Researcher: A phenylalanine on a strand, just past a cysteine-bearing loop, marks this site on thymidine kinase from Hexamitinae. The target sequence is: MVILSGGNIQLILGPMFSGKSTELIRRIRKYRAAKRSVLVVKFAADTRYSADQLSTHDMMGLPAVQASRLADVIHLVDATIDVVAIDEGQFYPDLVEHAEALANAGKTVLVTALDGNFLRKPFDVIPPLCALADHVDKLSSVCYSCFQDAPFSARITNDTAEVVIGGADMYVACCRACWNAVQAQKAAE

The starting minibinder, 94 residues long, is: SKRMRELEKEFKKLLKEHGVTVEDVRKNLREFIKAGERHLSEFVRFVFRNKDGKAIPGRMFENVFKNVFEFLDFLKYMFGDVDPDIDFQQLYYN

Structure prediction before any mutation:
Amino acid sequence: MVILSGGNIQLILGPMFSGKSTELIRRIRKYRAAKRSVLVVKFAADTRYSADQLSTHDMMGLPAVQASRLADVIHLVDATIDVVAIDEGQFYPDLVEHAEALANAGKTVLVTALDGNFLRKPFDVIPPLCALADHVDKLSSVCYSCFQDAPFSARITNDTAEVVIGGADMYVACCRACWNAVQAQKAAE
Amino acid sequence: SKRMRELEKEFKKLLKEHGVTVEDVRKNLREFIKAGERHLSEFVRFVFRNKDGKAIPGRMFENVFKNVFEFLDFLKYMFGDVDPDIDFQQLYYN
């Protein structure tokens, strides 16, 4: 990670369980150690708060504002804010518009996101953001089956995972070979 | 349990094949916890290395463990005493 002068977009991608949020927090702490102010945004599917009543939440011990759309919290980014950190960026339909505007206004914009869903299909806002990002890192997890680097998310049944959750599907990270094996198994059911 | 004793035998064999001792693992685990690292990929790469710093390739654990969940349950069984506050299952979800 490099601390850049001027506005920029830093995108941290990876499958579920790849440590994207942990990496985001690590970068936030480095910016704060460099005396940069950071606004942290966490996704909330159903926010019933107005701008005046935005709740704060901890993100691994860091205060964060909750939003379902960036438009609802963009007013909090004034001249006193140097860095905007957005966790779970794939959930904000207005991500690209606001990330670009913030970077052009001189802010550092840190975004974590899933690049693909459990079927390895992209989330709509992420490919366009990749084209605008100054830096893109793709993290890997550990393949649940073979322990190699796992760049993909997959959904498996409770039976396959041998976890006591009564038949519910669960998400894991997979390497390419194991991802294909999971899809082949599901097709045969 | 019987399964955990079987896994322990196979795990120790794997360690020996790669020049890693159980004490190497315990020492590296204490360092991992002290450093505050929390992610499974870093855990595997750091903890299961010999004195020369060479890590057991992640694929080798497939030869012992059915999957990551069994591996994490085994870590609790084998190394839970190193730090009672560590949540091995959470390493995957971090």
């Amino acid at each position: 990670m490099v601390i850049l002068s001027g506005g920029n977009i830093q995108l941290i991608l990876g499958p579920m369980f790849s440590g994207k949020s942990t990496e985001l927090i690590r970068r936030i702490r480095k910016y704060r150690a460099a005396k940069r102010s950071v606004l942290v945004v966490k996704f909330a599917a159903d926010t019933r708060y107005s701008a005046d009543q935005l709740s704060t939440h901890d993100m691994m011990g860091l205060p964060a504002v909750q939003a379902s759309r960036l438009a609802d919290v963009i007013h909090l980014v004034d001249a006193t804010i140097d860095v905007v950190a957005i966790d779970e960026g794939q959930f904000y339909p207005d991500l690209v518009e606001h990330a670009e505007a913030l970077a052009n206004a001189g802010k550092t914009v840190l975004v974590t996101a899933l690049d693909g869903n459990f079927l390895r299909k992209p989330f709509d806002v992420i490919p366009p953001l990749c084209a605008l990002a100054d830096h893109v890192d793709k993290l890997s997890s550990v393949c649940y089956s073979c322990f190699q680097d796992a760049p993909f998310s997959a959904r498996i049944t409770n039976d396959t995972a041998e976890v006591v959750i009564g038949g519910a599907d669960m998400y894991v990270a997979c390497c390419r070979a194991c991802w294909n094996a999971v899809q082949a198994q599901k097709a045969a059911e | 349990s019987k399964r955990m004793r079987e896994l322990e035998k196979e795990f120790k064999k794997l360690l020996k094949e790669h020049g890693v001792t159980v004490e190497d693992v315990r020492k590296n685990l204490r360092e991992f916890i002290k450093a505050g690292e929390r992610h499974l990929s870093e855990f595997v790469r750091f903890v299961f290395r010999n004195k020369d710093g060479k890590a057991i390739p992640g694929r080798m654990f497939e030869n012992v463990f059915k999957n990551v969940f069994e591996f994490l349950d085994f870590l609790k069984y084998m190394f839970g005493d190193v730090d009672p506050d560590i949540d091995f299952q959470q390493l995957y979800y971090n």

Modeller: That residue is the target's F147. All the structures and binding outcomes here come from computation, and none from measurement.

Researcher: If the binder mutant with Y to R at position 93 were built, would it beat the start?

Modeller: Probably not; they are predicted to be even. Arginine rests against target F17 as tyrosine does. Elsewhere the binder gains contacts with target Y144, while its F65 leaves target F147. The start remains the working design.

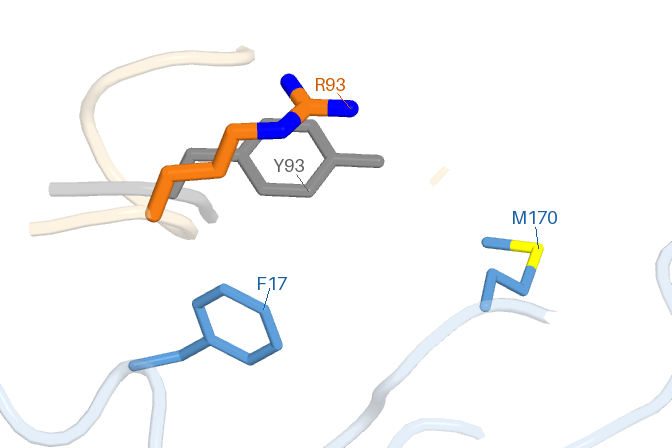
Y to R at position 93 near target F17 and M170, with the old side chain gray, the new one orange and target residues blue. The close-ups each come from a single predicted structure, whose polar contacts are dashed; the text follows the consensus of the predictions, so the two can differ.

Researcher: Does S to K at position 41 weaken or strengthen the grip?

Modeller: It strengthens the predicted grip. In helix 3, serine only grazes target S140 and V142. Lysine hydrogen-bonds to S140, lies against V142 and forms a salt bridge with target D149, so length and positive charge probably help. This becomes the working design.

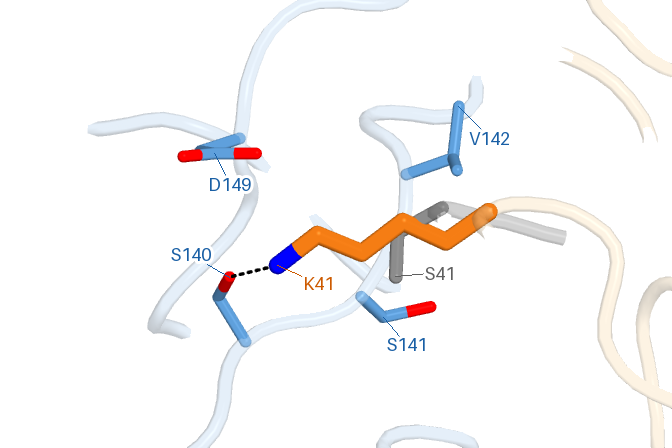
S to K at position 41, with target S140, V142 and D149.

Researcher: Explain what V to T at position 68 does to binding.

Modeller: It impairs modelled binding, so valine stays. Both residues, in helix 5, make a backbone-to-backbone hydrogen bond with target Y144 and touch Y144 and F147. Threonine's hydroxyl may suit those aromatic neighbours less than a methyl does. Binder F69 also loses target A161.

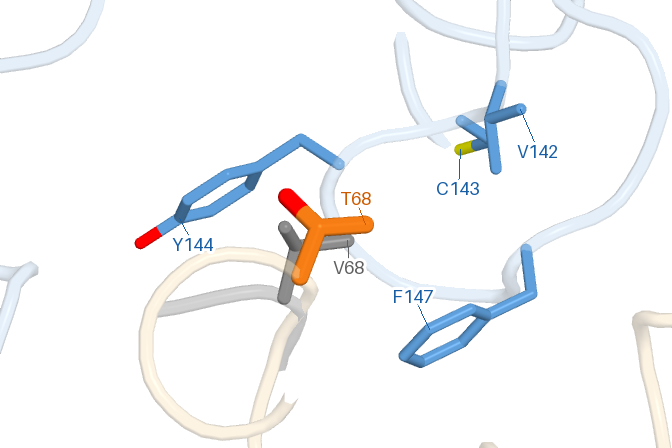
V to T at position 68, with target Y144 and F147.

Researcher: Does the mutant with L to S at position 40 retain less affinity than the working design?

Modeller: Yes, far less by prediction. Leucine in helix 3 covers target V142, whereas the mutant cannot be placed reliably. Small, polar serine presumably gives up an important hydrophobic contact.

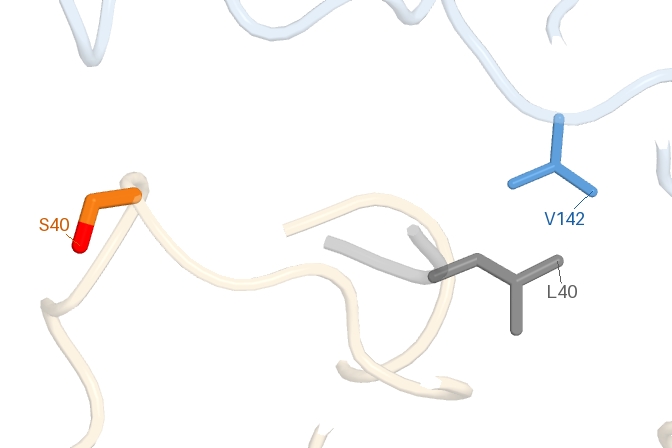
L to S at position 40, overlaid on the earlier design's pose beside target V142.

Researcher: Would a mutant with V to E at position 68 outdo the working design?

Modeller: Probably not; it is expected to fall far short, and no dependable binding pose emerges. Burying a carboxylate where valine meets target Y144 and F147 is likely costly.

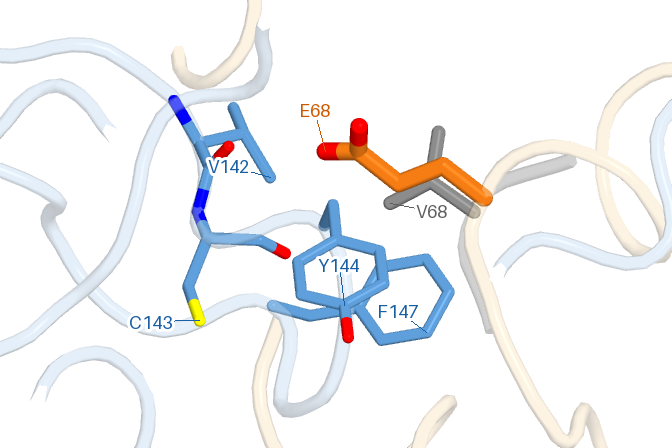
V to E at position 68, overlaid on the earlier design's pose beside target Y144 and F147.

Researcher: Does F to W at position 71 loosen or tighten the hold?

Modeller: Neither; the computed hold is essentially unchanged. Either ring reaches target F147 from helix 5, though binder K41 slips off target V142 in the mutant. The extra bulk seems to add nothing, and phenylalanine stays.

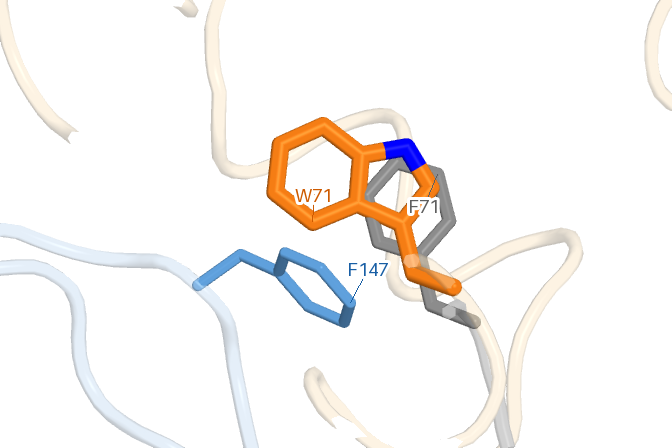
F to W at position 71, with target F147.

Researcher: What does Q to E at position 90 do?

Modeller: It leaves predicted binding about the same and is not kept. Neither residue, in helix 6, steadily contacts the target. Binder R38 picks up target M60, while binder Y92 loses target V172.

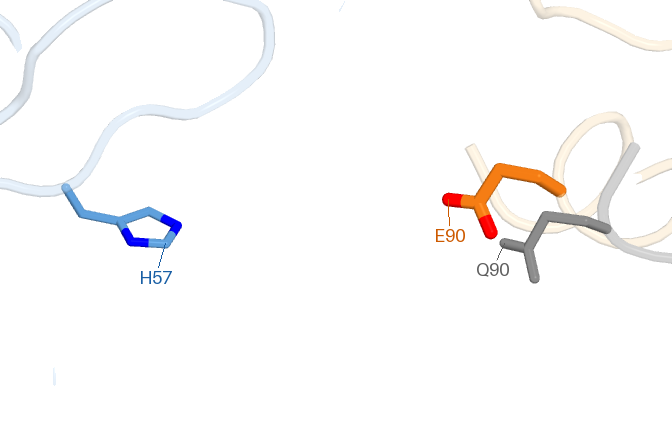
Q to E at position 90, with target H57.

Researcher: Does Y to F at position 93 cost affinity?

Modeller: No, modelled affinity is similar. Both rings sit against target F17 and M170 from helix 6, suggesting the hydroxyl is dispensable. The working design keeps tyrosine.

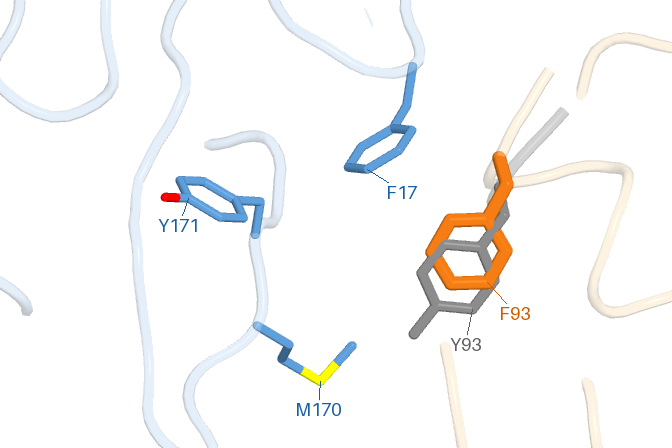
Y to F at position 93, with target F17 and M170.

Researcher: Assuming V to P at position 68 were made, would it bind better?

Modeller: Probably not; it is predicted to be far worse, with no trustworthy pose. Proline lacks an amide hydrogen and constrains the backbone, so it may disrupt the main-chain pairing that valine makes with target Y144.

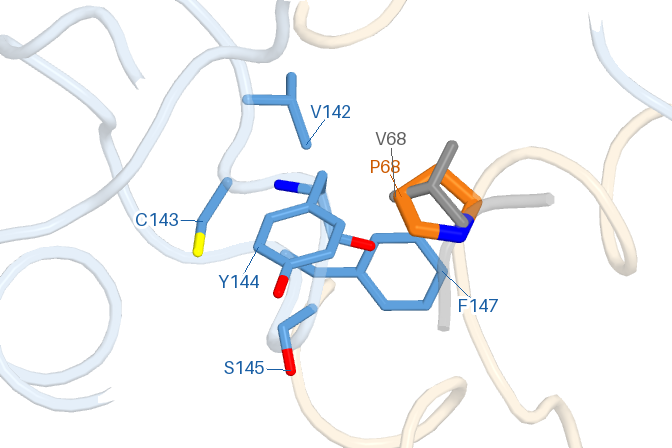
V to P at position 68, with target C143, Y144 and F147.

Researcher: Is the grip weaker or stronger with R to H at position 38?

Modeller: Neither, as computed. This loop position has no lasting target contact with either side chain, which may explain its tolerance. Arginine stays.

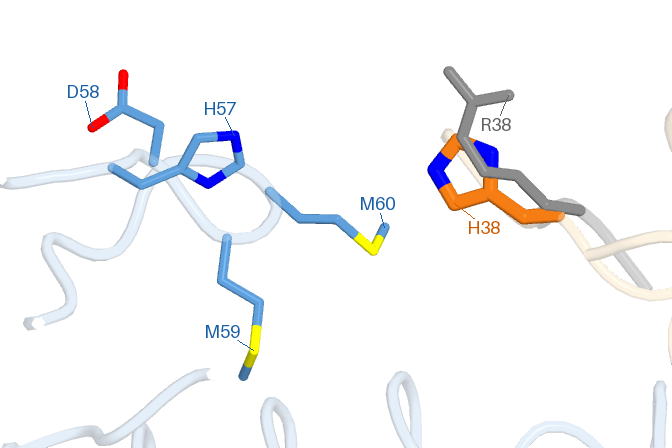
R to H at position 38, with target H57, D58, M59 and M60.

Researcher: Explain how K to R at position 41 affects binding.

Modeller: Predicted binding is about level, so lysine stays. Arginine hydrogen-bonds to the backbone of target S140 but lacks lysine's contacts with target V142 and D149. Reaching S140 with a positive side chain may matter more than that particular salt bridge.

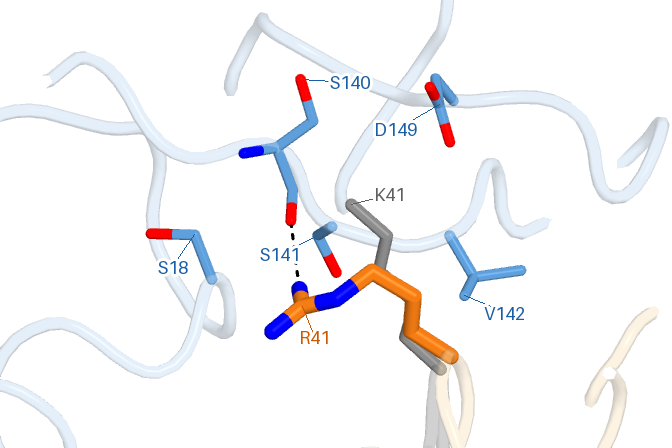
K to R at position 41, with target S140, V142 and D149.

Researcher: Does R to T at position 38 leave less affinity?

Modeller: No, about the same is expected. Arginine has no steady partner, and threonine merely brushes target T22, which binder H39 stops touching. The substitution is not carried forward.

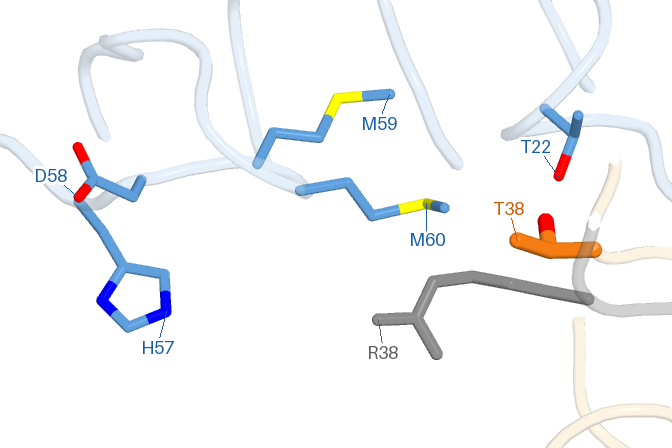
R to T at position 38, with target T22 and M60.

Researcher: Would E to D at position 62 beat the working design?

Modeller: Probably not; they are modelled as even, and glutamate stays. The shorter acid still reaches target C146 from helix 4, although binder K66 no longer nestles against target E162.

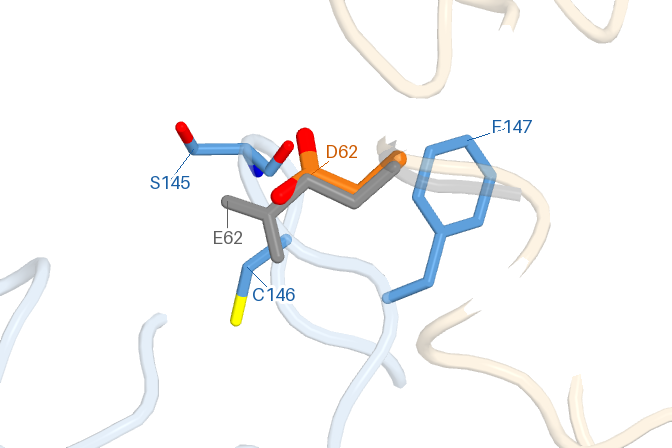
E to D at position 62, with target S145, C146 and F147.

Researcher: Does K to D at position 66 weaken or strengthen the hold?

Modeller: It weakens the predicted hold and is dropped. The loop lysine lies against target E162 in a salt bridge, whereas aspartate only skims target S145. An acid near E162 may be repelled. Binder F69 also loses target A161.

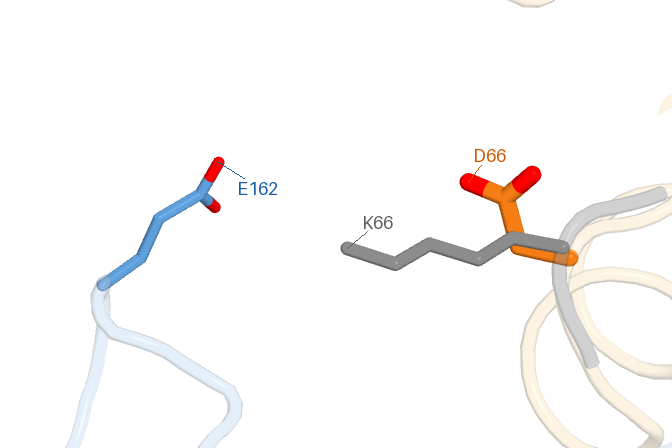
K to D at position 66, with target E162.

Researcher: Describe the effect of F to I at position 65.

Modeller: It impairs computed binding, so phenylalanine stays. Its ring extends from a loop onto target F147, which isoleucine hardly reaches. The shorter, branched side chain probably cannot replace that aromatic packing, even though binder Y92 gains a hydrogen bond to the backbone of target V142.

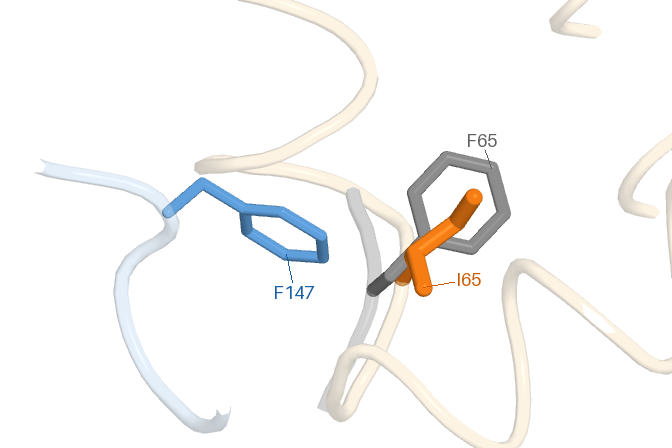
F to I at position 65, with target F147.

Researcher: Does the mutant with G to P at position 58 retain less affinity?

Modeller: No, it is predicted to hold more, and becomes the working design. Glycine in helix 4 scarcely meets target F147, while proline's ring presses against it and may also steady the backbone. Binder R45 gains a salt bridge with target D149, and binder N67 a hydrogen bond to target Y144. Binder F69 loses target A161 and binder K66 loses target E162, so those contacts appear dispensable here.

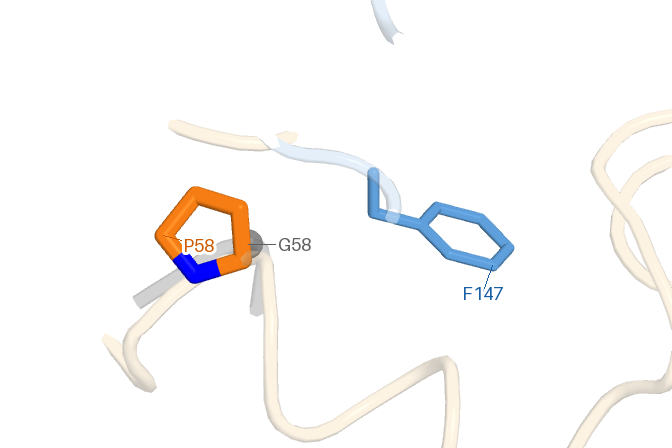
G to P at position 58, with target F147.

Researcher: If H to T at position 39 were built, would it beat that design?

Modeller: Most likely yes, by prediction, and it is kept. The loop histidine hydrogen-bonds to the backbone of target F17 and touches target S18. Threonine sits against target T22 instead, and binder E42 gains a salt bridge with target R26. The smaller residue may let this region settle against the target's helix.

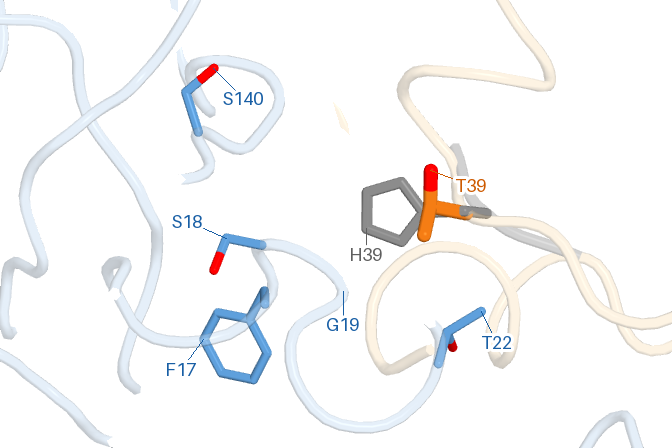
H to T at position 39, with target F17, S18 and T22.

Researcher: Which design ranks highest overall?

Modeller: The one combining T39, K41 and P58. It has a confidently modelled interface and is predicted to bind far better than the start. Its sequence is: SKRMRELEKEFKKLLKEHGVTVEDVRKNLREFIKAGERTLKEFVRFVFRNKDGKAIPPRMFENVFKNVFEFLDFLKYMFGDVDPDIDFQQLYYN

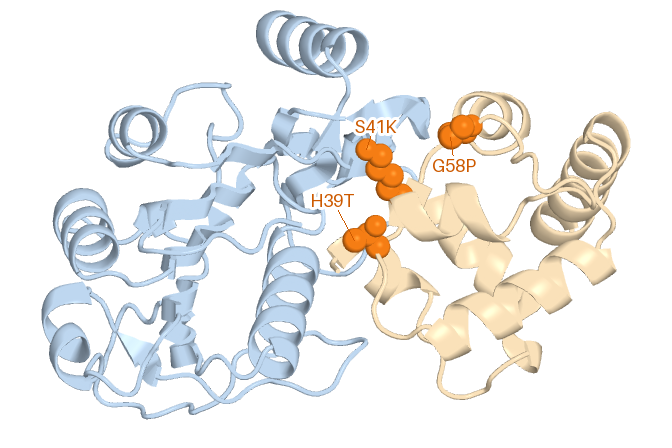
The final complex, with the target pale blue, the binder pale orange and side chains that differ from the start as orange spheres.

Researcher: What does this target want from a binder?

Modeller: The predictions favor nonpolar side chains around target F147, supplied by binder P58, F61, F65, V68 and F71, with V68 also pairing with the backbone of target Y144. They favor leucine at binder position 40 against target V142, a long positive residue at 41 near target S140 and D149, and threonine over histidine at 39, beside target T22. Binder F69 and Y92 add aromatic contacts, though no substitution tests them.

Binder positions 38, 62, 71, 90 and 93 tolerate the substitutions tried without benefit. The predictions argue against threonine at 68, isoleucine at 65 and aspartate at 66, and most strongly against serine at 40 and glutamate or proline at 68.